# Design review: a nanobody against a DUF302 protein

The target was a DUF302 domain-containing protein from Gammaproteobacteria, possibly a single domain of it. Its binding site was mostly helical, with hydrophobic and small residues bordered by loops and charged side chains.

Target sequence: MEDKNSISEGRWVRKSSNSVKETADRLLARLDAFPEVMRVARLNQQDIAKLSGEEVNPTECLLIQNTTLVGKLLSANLEAGFELPVRVFIWQADDGQVWVRCTDIDHLDSAYQLNGADGAIAAINSLLPDWLDYMVAAS

Starting nanobody (VHH), 116 residues: EVQLQASGGGLVQAGGSLRLSCAASRSITILIFFGWYRQAPGKQRELVASISSVGRTDYPDSVKGRFAISRDNAENTVYLQMNSLKPEDTAVYYCNTVNRRFEEFWGQGTQVTVSS

Computed backbone of the complex, before any changes:
């Protein structure tokens, strides 16, 4: 029997060695080295679900926004704004495994014709996977 | 501010190899990204290889398995090894880097011409 809903690691998806909270904390600590990245929001989605009476596993969503990325994307194509801010979603699956998934930067580059932003977009495309690796590494 | 000098271009027969160099005016250990791009006449510039500060490399399908990017921090230089070259690889090749402030720096191009 094939598991049609299984998730696997990839460029934008990781297994975390850390709790949901700790995984999120590590991203924010890493971002201290990147002053152009704004910390737009940190959403405790477990707490939000609880407001409607639903109990779910720990889960958080961080919204981050690189000022260079925003400027380059919007200057090239204002419609790309629908893809911002970058989302980093962290959740604990029913088997206890913590996962991380973030916005697919390859999609932004291909869908919005971001000429003139190639270097910055390529750098962000490279950098997010590195941040994911940092988030999930055992502390 | 970083200045980049790309070199190593030339004429090569199809199936041959060529190694491009991109020398940086400052230490490359503080830079977050290096990329090699190419542009053929009448075409848009395209990324053909990249390497991150932690050594992660990426390639488009058109060159995957044939091109390899590497870095030498002691020499402040990034390389592009191009193997199994095809006439379609003919282009001006540019190197690029990005700092932690996401400022971009570009080298002058070096011509690569692949003859049949």
């Amino acid at each position: 029997m094939e598991d049609k809903n299984s998730i696997s690691e990839g460029r934008w998806v990781r297994k975390s060695s850390n709790s949901v909270k700790e995984t999120a904390d590590r991203l924010l600590a890493r971002l201290d080295a990147f002053p152009e990245v704004m910390r737009v929001a940190r959403l405790n989605q477990q707490d939000i679900a609880k407001l409607s009476g639903e109990e779910v596993n720990p889960t958080e969503c961080l919204l981050i926004q690189n000022t260079t990325l925003v400027g380059k994307l919007l200057s090239a194509n204002l419609e790309a704004g629908f893809e911002l801010p970058v989302r980093v979603f962290i959740w604990q699956a029913d088997d206890g495994q913590v996962w991380v998934r973030c916005t697919d930067i390859d999609h932004l580059d291909s869908a919005y014709q971001l000429n003139g932003a190639d270097g910055a977009i390529a750098a962000i495309n490279s950098l997010l996977p590195d941040w994911l690796d940092y988030m999930v590494a055992a502390s | 501010e970083v200045q980049l000098q790309a070199s190593g271009g030339g004429l090569v027969q199809a199936g041959g190899s060529l190694r491009l160099s991109c020398a940086a005016s400052r230490s490359i250990t503080i830079l977050i990204f290096f990329g090699w791009y190419r542009q053929a006449p009448g075409k848009q510039r395209e990324l053909v290889a990249s390497i991150s500060s932690v050594g992660r490399t990426d390639y488009p399908d058109s060159v995957k398995g044939r091109f390899a990017i590497s870095r030498d921090n002691a020499e402040n230089t990034v390389y592009l090894q191009m193997n199994s070259l095809k006439p379609e690889d003919t282009a001006v090749y540019y190197c690029n880097t990005v700092n932690r402030r996401f400022e971009e720096f570009w080298g002058q191009g070096t011509q690569v011409t692949v003859s049949s």

Numbering runs sequentially along each chain and follows no antibody scheme. All structures and binding effects described here were computed rather than measured, however plausible they seem.

At the start, the binder's CDR1 lay against the target helix carrying A123 and S126, CDR2 faced target D130 and R11, and CDR3 reached from that helix to target T68, K72 and E36. Each design was made from and compared with the reference, meaning the best design up to that point.

## The central helix and its flanks

Design 1 carried F33M/V98L/F102Y/E104N. Binder F33 and V98 had rested on the helix around target A123, F102 against target N66, T68, I124 and L127, and E104 had formed a salt bridge with target K72. The result was a large predicted loss. No reliable binding mode emerged, and no single mutation could be blamed.

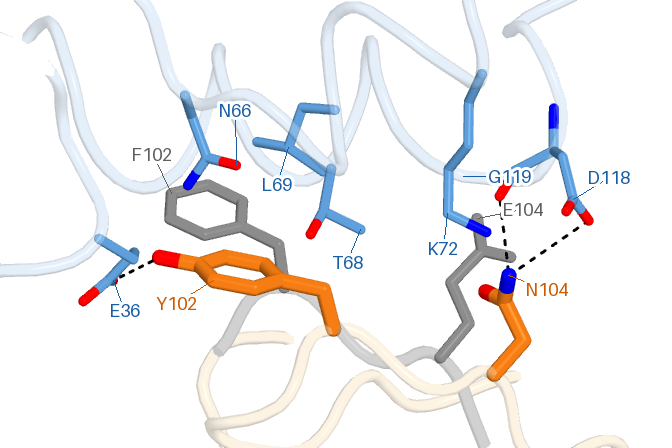
F102Y and E104N near target N66, T68 and K72, with old side chains in gray, new ones in orange and target residues in blue. These views use one predicted model apiece and draw its polar contacts as dashes; the discussion ignores those that don't recur across predictions.

Design 2 made S52N in CDR2, where serine had hydrogen-bonded to target D130. Predicted affinity increased, and this became the reference. Asparagine kept the D130 bond and added bonds to the side chain and backbone of target S126. Its longer amide probably bridged neighbouring helical turns that serine could not span.

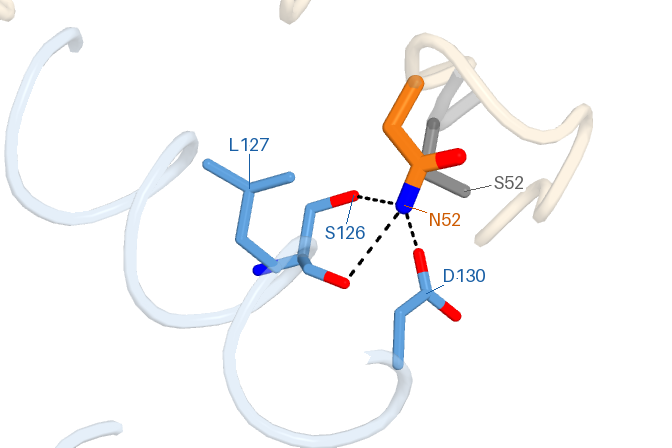
S52N beside target S126, L127 and D130.

Design 3 introduced F102S in CDR3, replacing a ring that had touched target F34, N66, T68, A123, I124 and L127. It was a poorer predicted binder. Serine hydrogen-bonded to target N66 and contacted T68 and L69, while binder R101 lost its salt bridge with target E36. The new polar contact apparently could not repay the lost hydrophobic burial.

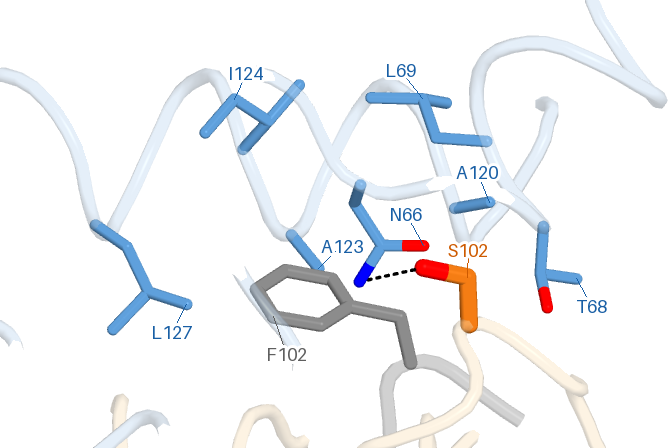
F102S among target N66, T68, L69, I124 and L127.

Design 4 combined I32M/N52Y/D58Y/E104L. Binder I32 had touched target F34 and L127, N52 had bonded to S126 and D130, and D58 and E104 had paired with target R11 and K72, respectively. Predicted affinity decreased sharply. The complex could not be modelled with confidence; removing several polar interactions together was one possible cause.

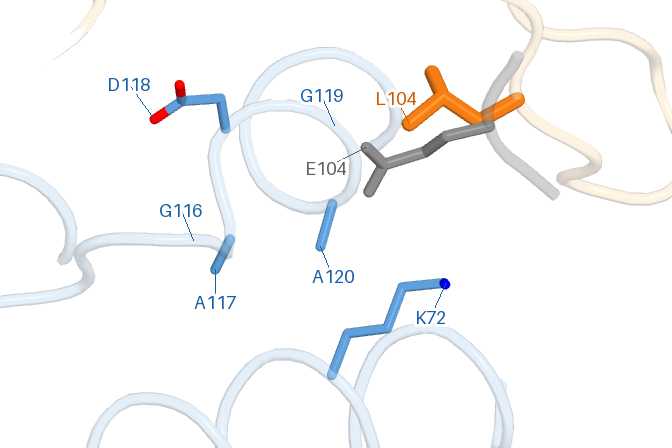
E104L near target K72, D118, G119 and A120.

Design 5 made N52D, changing the amide that linked target S126 and D130. The predicted effect was strongly negative, with no dependable structure to inspect. Because aspartate is close to asparagine in shape, the likely problem was a negative charge, unable to donate hydrogen bonds, beside target D130.

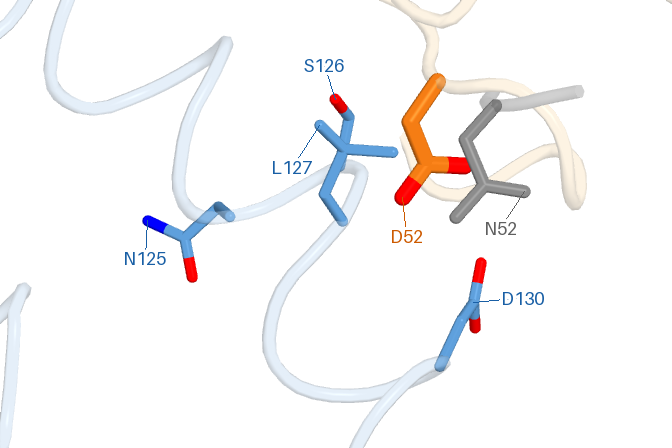
N52D beside target S126 and D130.

Design 6 placed F33L in CDR1, whose phenylalanine had covered target A122, A123 and S126. It was a much poorer predicted binder. Leucine reached the same residues, but binder V54, V98 and F102 lost contact with target D130, A123 and F34, respectively. A broad ring over these small side chains may have helped seat the neighbouring loops.

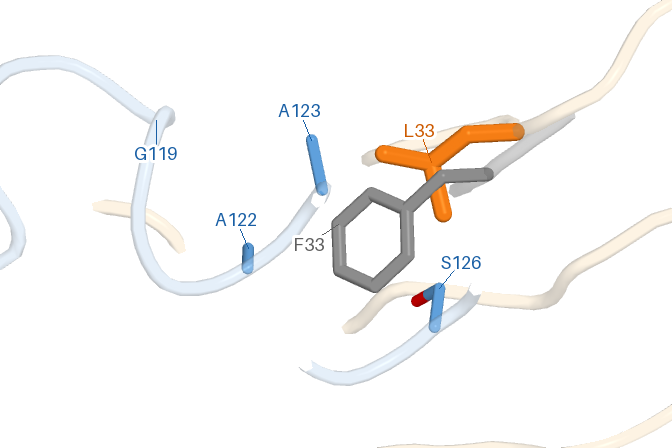
F33L over target A122, A123 and S126.

## The F34 and L127 patch and the CDR2 edge

Design 7 made V54Y in CDR2, where valine had touched only target D130. A predicted gain followed, and the mutation joined S52N in the reference. Tyrosine lay against target R30, L127, D130 and W131 and hydrogen-bonded to R30 and W131. The larger side chain seemed to fill space beyond valine's reach.

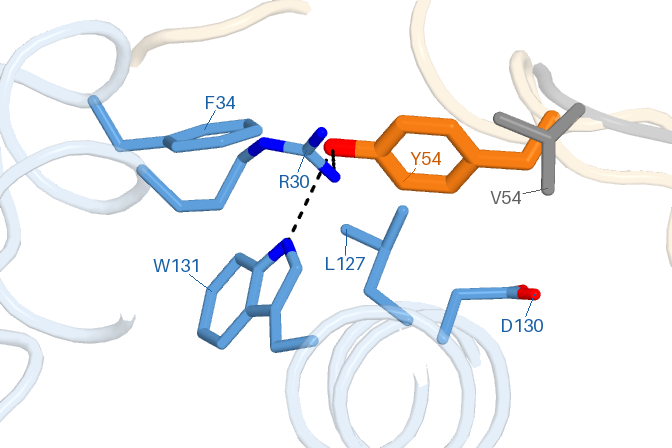
V54Y among target R30, L127, D130 and W131.

Design 8 carried I32F, at a CDR1 position in contact with target F34 and L127. Predicted affinity decreased. Phenylalanine kept both partners, but binder R56 lost its salt bridges to target D130 and D133. The extra bulk may have shifted how the binder sat.

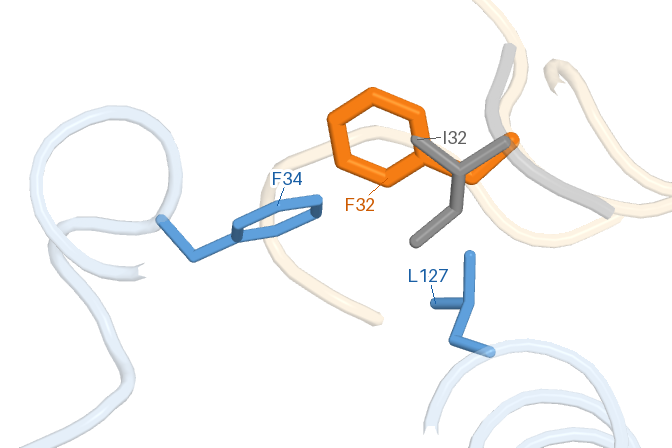
I32F against target F34 and L127.

Design 9 combined N52Y/Y54F/V98M/F102T. Binder N52 and Y54 had supplied hydrogen bonds around target D130, V98 had touched target G119 and A123, and F102 had nestled between target T68 and L127. The predicted loss was large, and the binder's placement became uncertain. Losing the amide at 52 and the ring at 102 were plausible causes, though neither was isolated here.

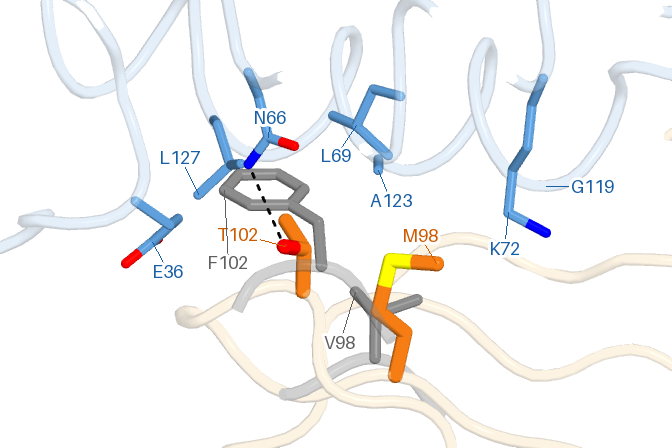
F102T and V98M near target N66, G119, A123 and L127.

Design 10 made Y54L, replacing the tyrosine that bonded to target R30 and W131. Predicted affinity was essentially unchanged, and the reference kept tyrosine. Leucine contacted target F34 and D130 without those hydrogen bonds, suggesting that reaching farther than valine mattered more than the hydroxyl. Binder R56 again lost its salt bridges, so their loss alone was unlikely to explain design 8.

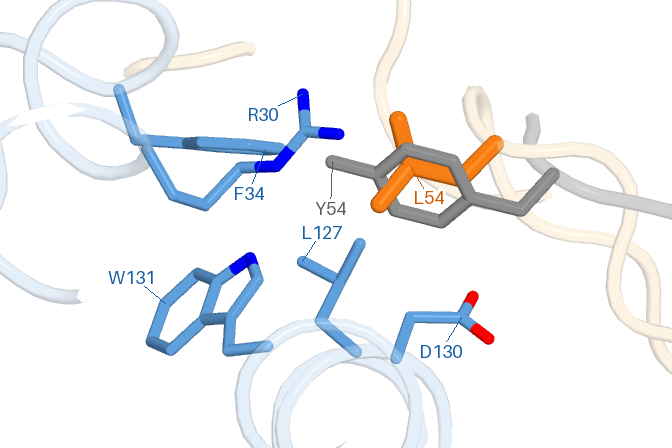
Y54L among target R30, F34, D130 and W131.

Design 11 introduced D58I in CDR2, removing the aspartate paired with target R11. The predicted effect was neutral, and the mutation was not kept. Isoleucine instead leaned on target S126. Either this offset the missing salt bridge, or the bridge had contributed little.

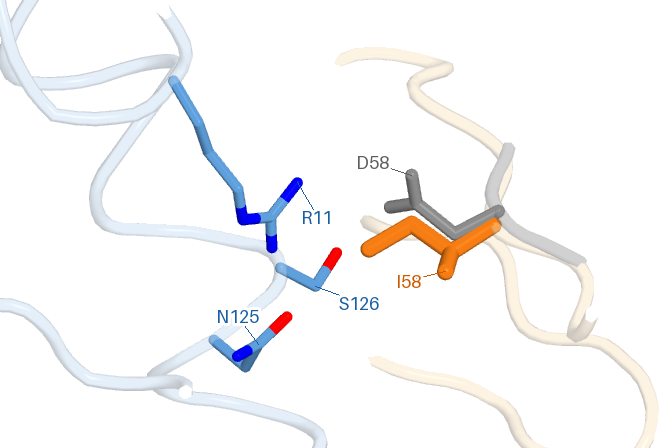
D58I near target R11 and S126.

## The charged rim and the surface around D130

Design 12 carried S53M/N96I/R100M/E104D. Binder S53 had only grazed target L127, as had N96 target G119 and R100 target A33, F34 and P35; E104 had paired with target K72. This was a better predicted binder, and all four mutations entered the reference. Both methionines now lay on target F34, with M53 also on L127, while I96 stayed marginal. D104 kept the salt bridge without E104's close approach to the like charge of target D118. Added hydrophobic contact or reduced repulsion could have helped, but their shares could not be separated.

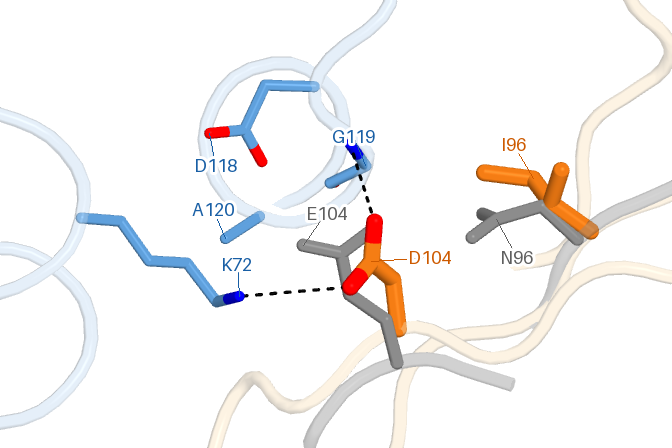
E104D and N96I near target K72, D118 and G119.

Design 13 made D58E/E103D. Binder D58 had paired with target R11, and E103 in CDR3 had just brushed target T68. The predicted effect was positive, and both mutations were carried forward. E58 retained the salt bridge, and D103 only skimmed target T68 and K72. These nearly unchanged contacts did not explain the gain.

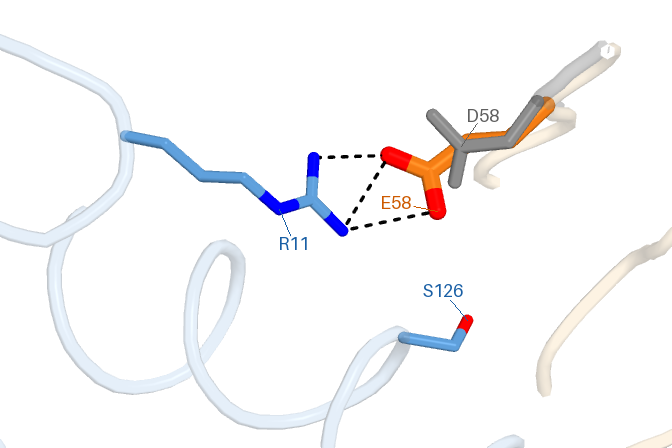
D58E near target R11 and S126.

Design 14 combined Y54F/D104I, at binder residues that had hydrogen-bonded to target W131 and paired with target K72, respectively. It gave a predicted loss. F54 still contacted target R30, L127 and D130 and added F34, while I104 touched G119 and A120, but both polar links were gone. Since Y54L had been tolerated, the lost salt bridge was the likelier cause, although it was not tested alone.

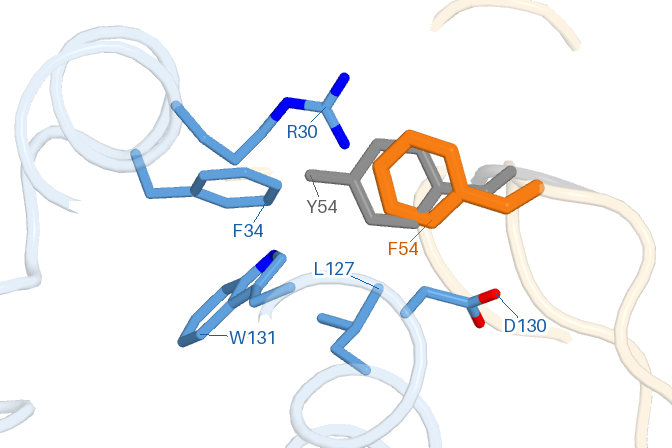
Y54F among target R30, F34, L127 and W131.

Design 15 carried N52D/F102Y. Binder N52 had bonded to target S126 and D130, and F102 had contacted target N66, T68, A123, I124 and L127. Predicted affinity decreased steeply, and no trustworthy complex was obtained. N52D had done the same alone, so the effect of tyrosine remained unknown.

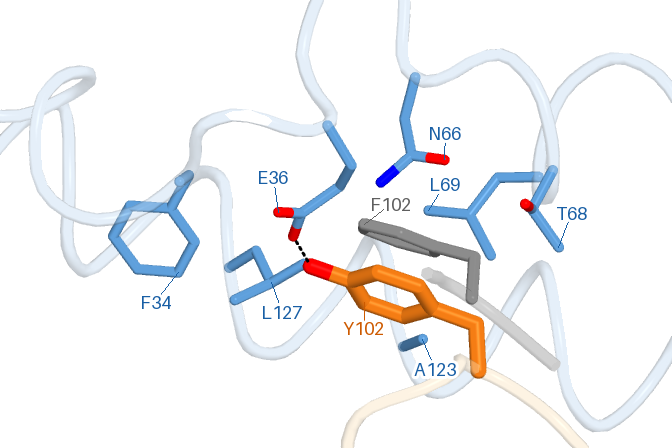
F102Y among target N66, T68, A123 and L127.

Design 16 made N52I/E58P, replacing the binder's hydrogen-bond partner for target S126 and D130 and its salt-bridge partner for R11. It was a far poorer predicted binder. I52 touched target S126, L127 and D130 without hydrogen bonds, P58 scarcely reached S126, and binder M53 and Y54 both lost contact with L127. Missing polar bonds, a backbone constrained by proline, or both may have unsettled CDR2.

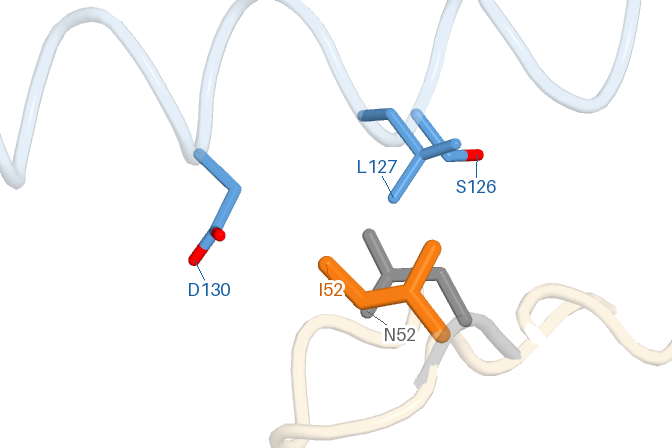
N52I beside target S126, L127 and D130.

## The whole interface

Design 13 was the best overall and a far better predicted binder than the start, with a confidently modelled interface. It carried S52N/S53M/V54Y/D58E/N96I/R100M/E103D/E104D.

Final sequence: EVQLQASGGGLVQAGGSLRLSCAASRSITILIFFGWYRQAPGKQRELVASINMYGRTEYPDSVKGRFAISRDNAENTVYLQMNSLKPEDTAVYYCITVNMRFDDFWGQGTQVTVSS

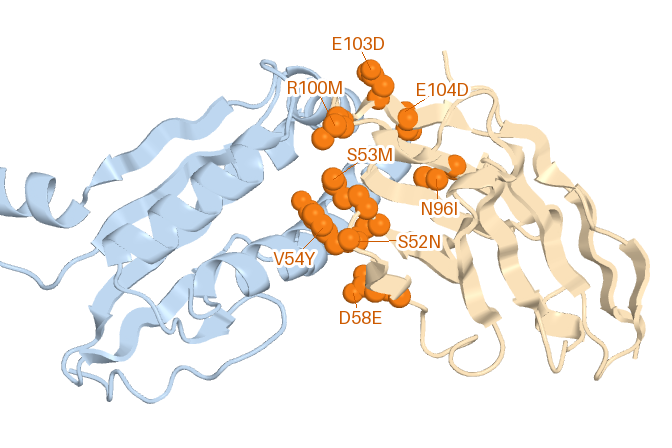
The final complex, with the target in pale blue, the binder in pale orange and side chains that differ from the start as orange spheres.

The predictions favored a binder that covered the target helix from A122 to D130, with phenylalanines at binder positions 33 and 102 and asparagine at 52 bridging target S126 and D130. Position 54 favored something larger than valine, with tyrosine and leucine about equal. The best design also had methionines at 53 and 100 by the target's L127 and F34 patch, though their individual value was unresolved. Acidic residues at 104 and 58 faced target K72 and R11, and the charge at 58 appeared dispensable.

The predictions argued against shrinking binder F33 or F102, enlarging I32 to phenylalanine, and placing an acid at 52 beside target D130. Tyrosine or isoleucine at 52 and uncharged residues at 104 appeared only in combinations with predicted losses, so they warranted caution on weaker evidence.